# Side chains at the interface of a minibinder and a Neisseria periplasmic protein

The target, a periplasmic protein from Neisseria: MKYMISFLKKTFELMSWVLVILIIGTFYDYYQIRQYAELEKKSISNILLYAQKEKFRLESKDKYMRGGYTKYKFIFSEYSNTTFLNFINDLKKDNYLPLDGYGHGFLCRKGESISINIYPEINKFILVWGYPENLCADSN

The starting binder, 74 residues long: MSLAEAIRRILAWLRENPGASANEFIDYLADLAKEADPDSPQGIFAWNLIKVAAAGAGISEDEAEDRFRRRKSQ

A model of the two together, with the target as the first chain:
């Protein structure tokens, strides 16, 4: 009787604790997203301009269900190493700098991340913008 | 839908589906999350709970997200 009641009490306490943690984490994430809405708008506006200069067309934009990350799919009509390097160079001029060991595929600016994956066989690349990114926490 | 309403619906679903698999639960949460703005507290809560359920079932975060997108039908 006593240890059965104690076991049920522990189980209930554990489930309540998980719910409290989830609610707290939810509001922490929510307030972070609201604080960063202007940053995302400005950053993406500039990134789209740099892409337009190289004639990369935005095909789609998908918000991830995890807050703070957005996927941008681009189509190249005239891809070359030169057009890609020009795009990366514009990002670097805007302080998006390569993280050590990642080359041009992962760039950081004050906790912002840009991850780029290229799929030349379908003439597309995927850019994921994210904030806050832990790997970028110590950048500029 | 409010965060309190989302929590009530999730708890009701769990009570009504005691034998449900982790995958069935994740599918329900994905459907619930589609009813909410992804940047709202209830949208964020649903996704955080999907991450917890996926971790418990050994399902990667990328797979869980891919599953949600397929159910949305583009």
């Amino acid at each position: 009787m006593k240890y059965m009641i104690s076991f049920l009490k522990k189980t209930f306490e554990l489930m309540s604790w998980v719910l409290v943690i989830l609610i707290i984490g939810t509001f922490y994430d929510y307030y972070q997203i609201r604080q960063y809405a202007e940053l995302e708008k400005k950053s993406i506006s500039n990134i789209l301009l740099y892409a337009q200069k190289e004639k990369f067309r935005l095909e789609s934009k998908d918000k991830y269900m995890r807050g703070g990350y957005t996927k941008y799919k681009f189509i190249f009509s005239e891809y070359s190493n030169t057009t890609f390097l020009n795009f990366i160079n514009d990002l670097k001029k805007d302080n998006y700098l390569p993280l050590d060991g990642y080359g041009h595929g992962f760039l950081c600016r004050k906790g912002e991340s840009i991850s780029i994956n290229i799929y030349p066989e379908i003439n597309k690349f995927i850019l994921v913008w994210g904030y806050p990114e832990n790997l970028c926490a110590d950048s500029n | 839908m409010s965060l309190a309403e989302a929590i009530r619906r999730i708890l009701a679903w769990l009570r009504e589906n005691p034998g449900a698999s982790a995958n069935e639960f994740i599918d329900y949460l994905a459907d619930l999350a589609k009813e909410a703005d992804p940047d709202s507290p209830q949208g964020i809560f649903a996704w955080n709970l999907i991450k917890v359920a996926a971790a418990g079932a050994g399902i990667s975060e990328d797979e869980a997200e891919d599953r949600f997108r397929r159910r949305k039908s583009q």

The site had two parts. A target helix presented Leu19, Leu22, Ile23, Thr26, Phe27, Tyr30 and Ile33, a largely nonpolar face interrupted by Asp29. Nearby, the target's strands and loop from Asp62 to Lys71 mixed charged side chains with Tyr64 and Met65. The binder met this surface mainly through helix 3, supported by the preceding loop and by helices 1 and 4.

All structures and outcomes here were computed by prediction, and none was measured in an assay. Each round altered the running best, initially the starting binder, and was compared with it.

## Helix 3 and the loop leading into it

Round 1 made the changes D39V/R69G, and the predicted effect on affinity was detrimental. Binder Asp39, in the loop, had rested against target Ile33 and formed a salt bridge with target Lys63, while binder Arg69, in helix 4, had no lasting contact. The variant could not be placed reliably on the target. Valine cannot form a salt bridge and glycine tends to loosen helices, so either change may have contributed.

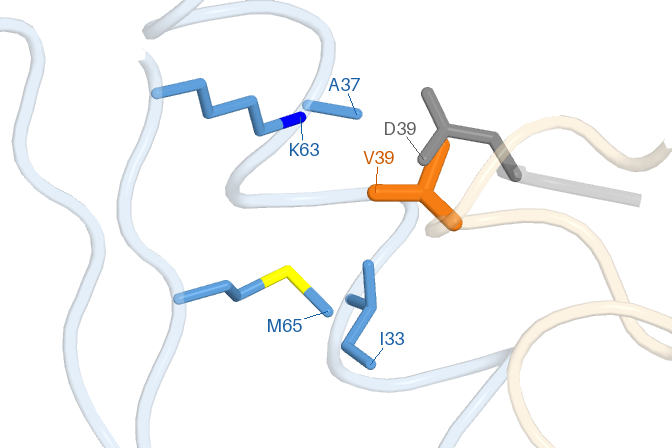
D39V near target Ile33, Lys63 and Met65, with the old side chain gray, the new one orange and target residues blue. These views use one predicted model apiece and draw its polar contacts as dashes; the text follows the consensus of the predictions, so the two can differ.

In round 2, the modelled binding outcome for G43M was a loss. Binder Gly43, in helix 3, had only grazed target Met65. Methionine offered more nonpolar surface, but the resulting complex was uncertain, suggesting that this version of the binder did not readily accommodate the bulk.

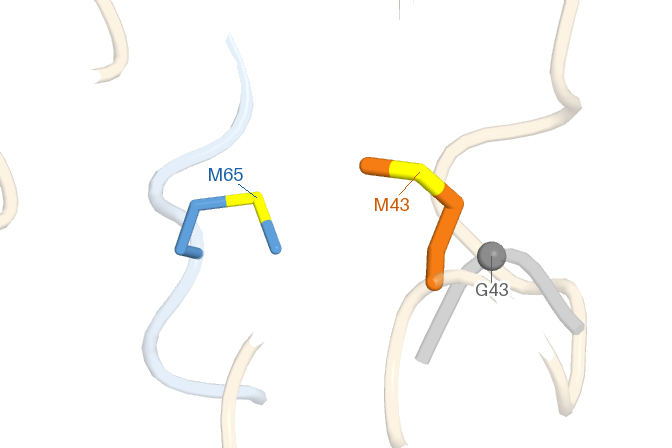
G43M beside target Met65.

Swapped into the running best in round 3, L49V left predicted binding about the same and was not kept. Leucine and valine at this helix 3 position both just brushed target Leu22, so shortening the side chain probably gave up little.

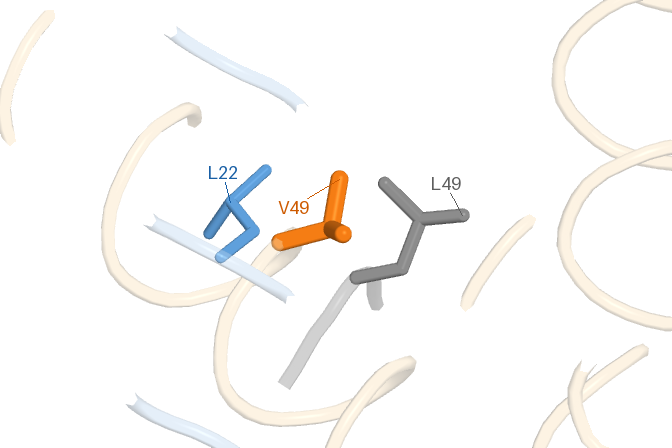
L49V beside target Leu22.

## Along the target helix

In round 4, I7R was predicted to reduce affinity. Binder Ile7, in helix 1, had lain against target Ile23, and the arginine variant found no dependable position. A charged group is costly to bury against a nonpolar surface, which may explain the result.

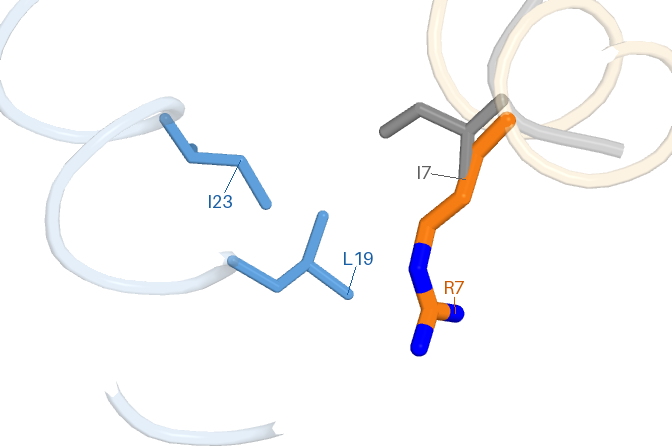
I7R overlaid on the earlier design's pose, near target Leu19 and Ile23.

Round 5 tried F45I, whose computed effect on affinity was strongly detrimental. From helix 3, binder Phe45 had spanned target Leu19, Leu22 and Thr26. With isoleucine there was no convincing complex. Being hydrophobic was apparently insufficient, as a smaller, branched side chain cannot reproduce the ring's reach and flat face.

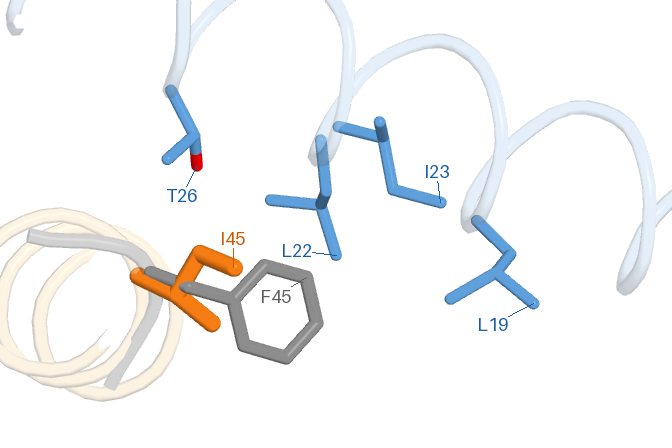
F45I overlaid on the earlier design's pose, near target Leu19, Leu22, Ile23 and Thr26.

For N48Y in round 6, the predicted binding outcome was a loss. Binder Asn48, one turn further along helix 3, had made a hydrogen bond to target Asp29. The variant's placement was uncertain. Tyrosine can also donate a hydrogen bond, but its hydroxyl lies much farther from the backbone, probably too far to serve the same partner.

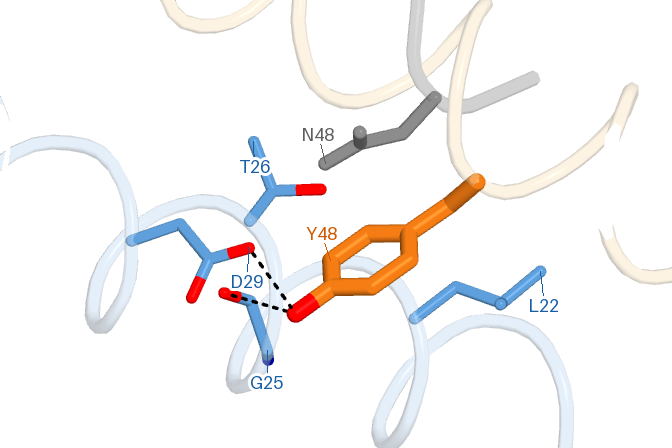
N48Y near target Leu22, Thr26 and Asp29.

Introduced together in round 7, I44N/F68L severely impaired modelled binding. Binder Ile44 had nestled among target Thr26, Asp29, Tyr30 and Ile33, while binder Phe68, in helix 4, had leaned on target Met65. No clear binding arrangement remained. One change made a central side chain polar and the other removed a ring, and this round could not separate their costs.

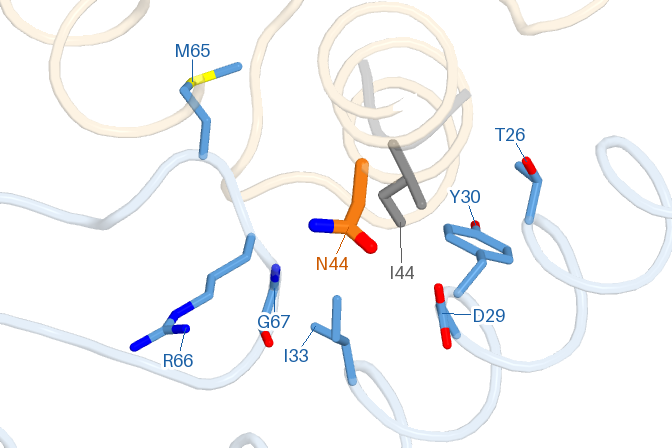
I44N overlaid on the earlier design's pose, among target Thr26, Asp29, Tyr30 and Ile33.

## Helix 4 and the centre of the interface

In round 8, R69E was predicted to enhance affinity, and the variant became the running best. Where binder Arg69 had lacked a steady partner, glutamate settled against target Tyr64. Its negative charge may also have suited nearby target Lys71, although no salt bridge appeared.

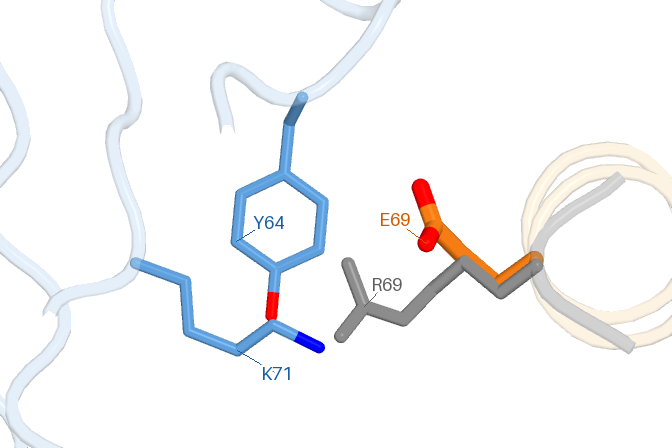
R69E near target Tyr64 and Lys71, with the old binder overlaid on the new pose.

Round 9 tested I44N alone, and the expected effect on affinity was strongly detrimental. Binder Ile44 had still been seated against the target helix, and asparagine left the complex poorly defined. This change was therefore damaging even with binder Phe68 intact, plausibly because an amide gives up favourable contacts with water on entering a largely nonpolar pocket.

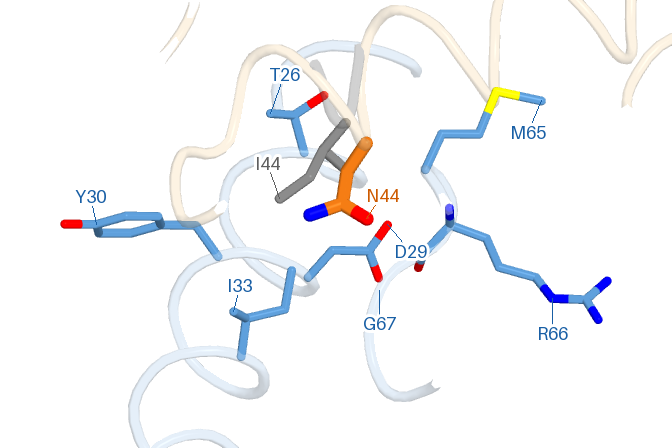
I44N among target Thr26, Asp29, Tyr30 and Ile33.

In round 10, the computed binding outcome for A30L/E69R was a gain, and both changes were carried forward. Binder position 30, in helix 2, made no consistent target contact as alanine or leucine. The restored Arg69 kept the contact with target Tyr64 and formed a salt bridge with target Asp62, despite lying near the positive target Lys71. Binder Glu65 exchanged its salt bridge and packing with target Arg66 for hydrogen bonds to the backbone of target Met65 and Arg66, along with packing against that methionine.

Because position 69 had reverted, this design differed from the start only by A30L, so leucine accounted for the advantage over the start. It presumably acted indirectly, perhaps by adjusting how the binder's helices sat together.

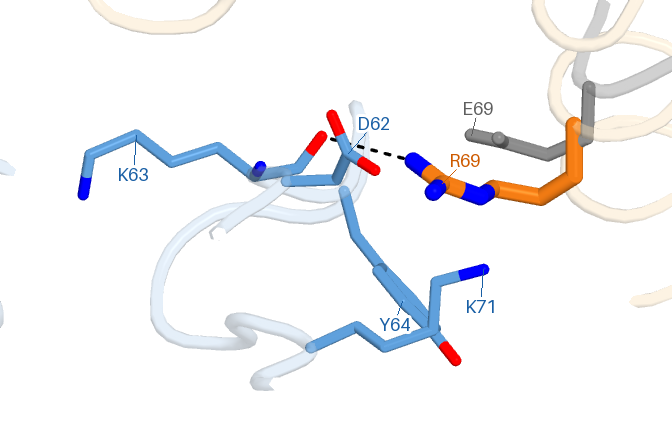
E69R near target Asp62, Lys63, Tyr64 and Lys71.

## The nonpolar face of helix 3

Placed in the running best in round 11, F45Y sharply weakened predicted binding. Binder Phe45 had covered target Leu19, Leu22 and Thr26, and the tyrosine variant had no trustworthy placement. The added hydroxyl may have lacked room or a polar partner. Together with F45I, this suggested a patch selective for both shape and nonpolar character.

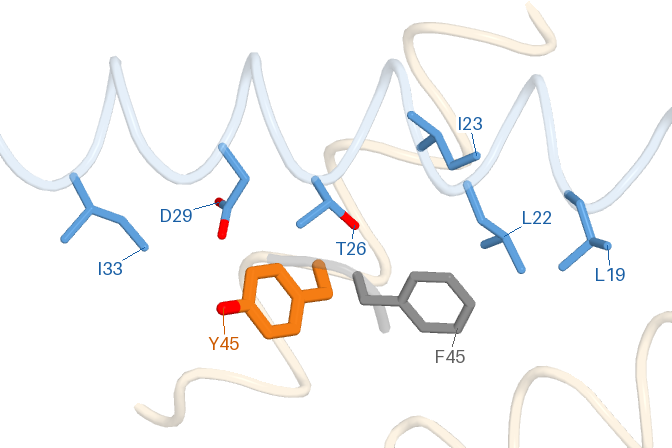
F45Y near target Leu19, Leu22, Ile23 and Thr26.

In round 12, I44L/L49Y was predicted to reduce affinity greatly. Binder Ile44 had been surrounded by residues of the target helix, whereas binder Leu49 had only skimmed target Leu22. The new complex was unresolved. Leucine branches differently from isoleucine and tyrosine adds bulk, so either could have spoiled the fit.

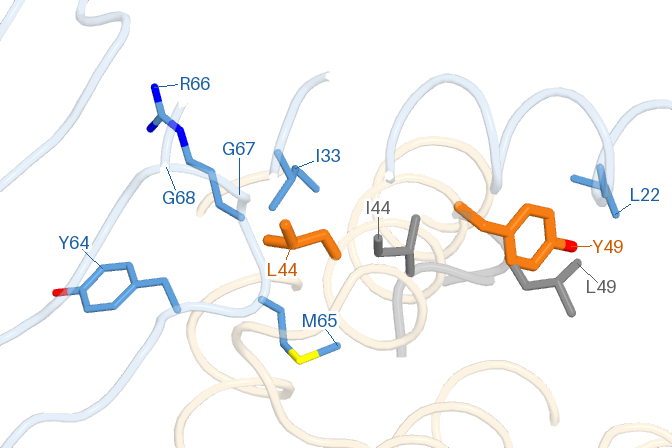
I44L/L49Y overlaid on the earlier design's pose, near target Leu22, Ile33, Met65 and Arg66.

## Around the target's Met65 loop

Round 13 introduced E65K, with a strongly detrimental effect on predicted affinity. Binder Glu65, in helix 4, had touched target Tyr64 and Met65 and hydrogen-bonded to the backbone of target Met65 and Arg66. Lysine kept only the packing against Met65. Elsewhere, binder Ile44 gained contact with target Arg66, but binder Pro38 and Trp47 lost target Met65, and binder Pro41 lost target Phe27. Lysine's charged amine cannot accept hydrogen bonds from backbone NH groups, and losing that anchor may have shifted the wider interface.

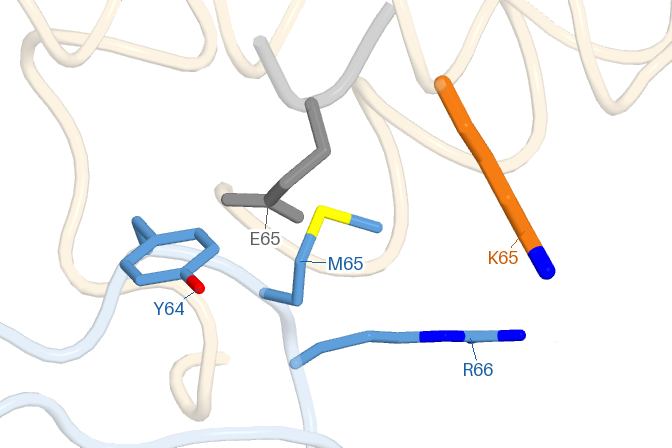
E65K near target Tyr64, Met65 and Arg66.

Round 14 returned to G43M, and the modelled binding outcome was a gain, making this the running best. Binder Met43 packed against target Met65, which glycine had scarcely reached. Binder Ile50 also gained contact with that residue, while binder Pro38 lost it. A flexible, nonpolar methionine seemed well suited to enclosing another. The same change had fared worse in round 2, and the only difference in background was A30L, so its benefit evidently depended on binder Leu30.

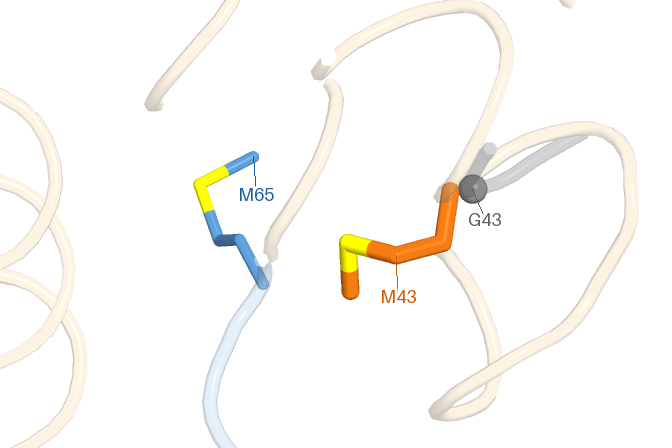
G43M beside target Met65.

Swapped in during round 15, L30Y/R69P severely impaired computed binding. Binder Leu30 had by then lightly touched target Met65, and binder Arg69 had paired with target Asp62 while lying against target Tyr64 and Lys71. The variant could not be positioned with confidence. Proline removes the charge and disrupts helices, while tyrosine might have crowded its neighbours, but neither was tested alone.

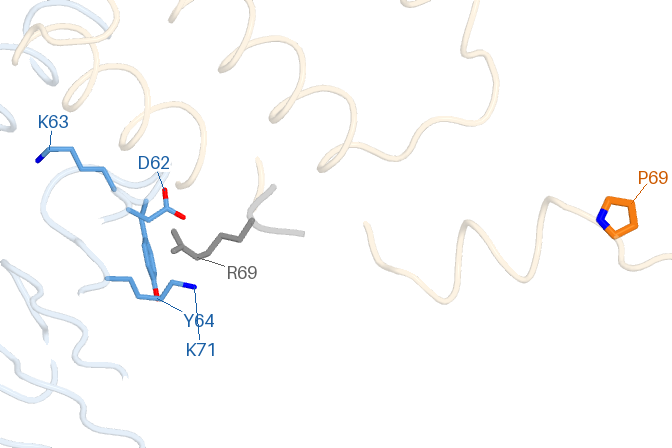
R69P overlaid on the earlier design's pose, near target Asp62, Lys63, Tyr64 and Lys71.

In round 16, E65F was predicted to lower affinity steeply. Binder Glu65 had held the target loop by its backbone, and phenylalanine gave no reliable complex. The ring, like lysine, cannot replace a carboxylate as a hydrogen-bond acceptor, which offered one explanation for both results.

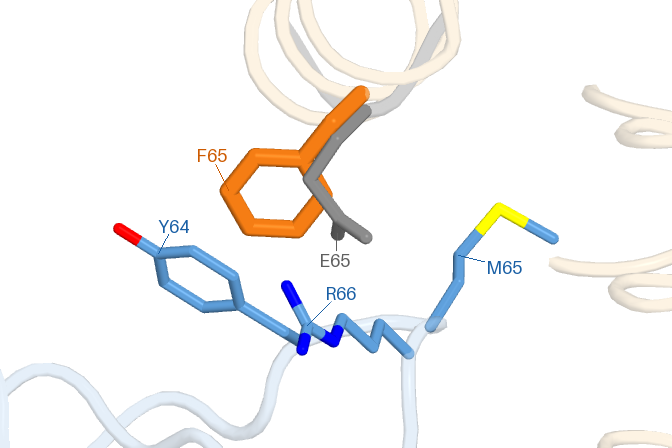
E65F overlaid on the earlier design's pose, near target Tyr64, Met65 and Arg66.

Round 17 combined E65Q/F68S, and the expected effect on affinity was strongly detrimental. Binder Glu65 and Phe68 had both contacted target Met65, and their replacement left the binding arrangement unclear. Glutamine is a neutral, weaker acceptor than glutamate, and serine lacks the ring's nonpolar surface. With both changed, it remained unknown whether glutamine alone would be tolerated.

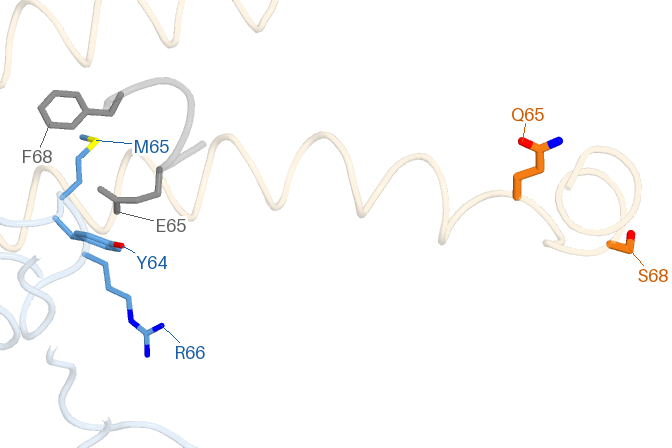
E65Q/F68S overlaid on the earlier design's pose, near target Tyr64, Met65 and Arg66.

For P38M in round 18, the predicted binding outcome was a large loss. Binder Pro38, in the loop before helix 3, had rested on target Lys63, and the methionine variant had no settled position. Proline restricts the backbone, so it may have held its neighbour Asp39 in place for the salt bridge with that lysine.

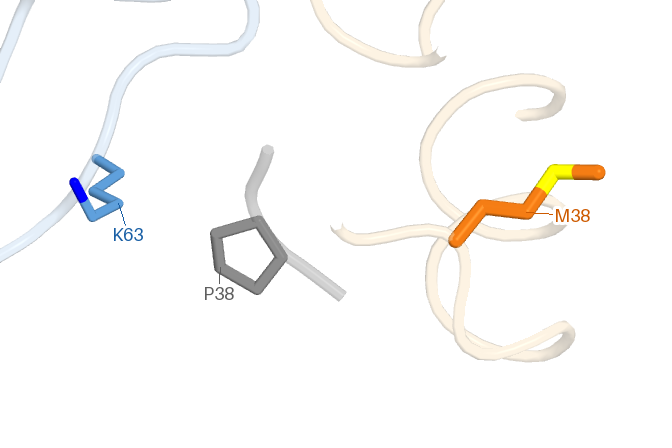
P38M overlaid on the earlier design's pose, beside target Lys63.

## The interface as a whole

The best design overall came from round 14. It carried A30L/G43M relative to the start, was predicted to bind far better, and had a confidently modelled interface.

Its sequence: MSLAEAIRRILAWLRENPGASANEFIDYLLDLAKEADPDSPQMIFAWNLIKVAAAGAGISEDEAEDRFRRRKSQ

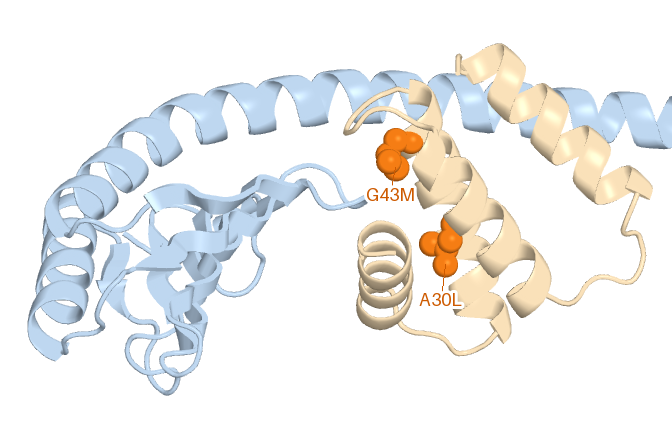
The whole final complex, with the target pale blue, the binder pale orange and the side chains changed by A30L/G43M as orange spheres.

Against the target helix, the predictions favoured closely fitted nonpolar side chains: isoleucine at binder position 44, phenylalanine at 45 and isoleucine at 7, with binder Leu3 and Pro41 adding contacts. The short amide of binder Asn48 suited target Asp29, while binder position 49 tolerated valine as well as leucine.

At the target loop, they favoured surrounding Met65 with binder Met43, Trp47, Ile50 and Phe68, with Met43 helping only when Leu30 was present. They also favoured glutamate at binder position 65 to bond with the loop's backbone, and proline at 38, next to the Asp39 that paired with target Lys63. Binder Arg69 and Lys72 paired with target Asp62, although glutamate had outperformed arginine at position 69 in the starting background.

The predictions argued against polar or charged groups at binder positions 7, 44 and 45, a smaller branched residue at 45, a bulky ring at 48, and giving up Glu65 or Pro38. They also favoured judging a change in its context, since a residue with little target contact of its own could decide whether another one helped.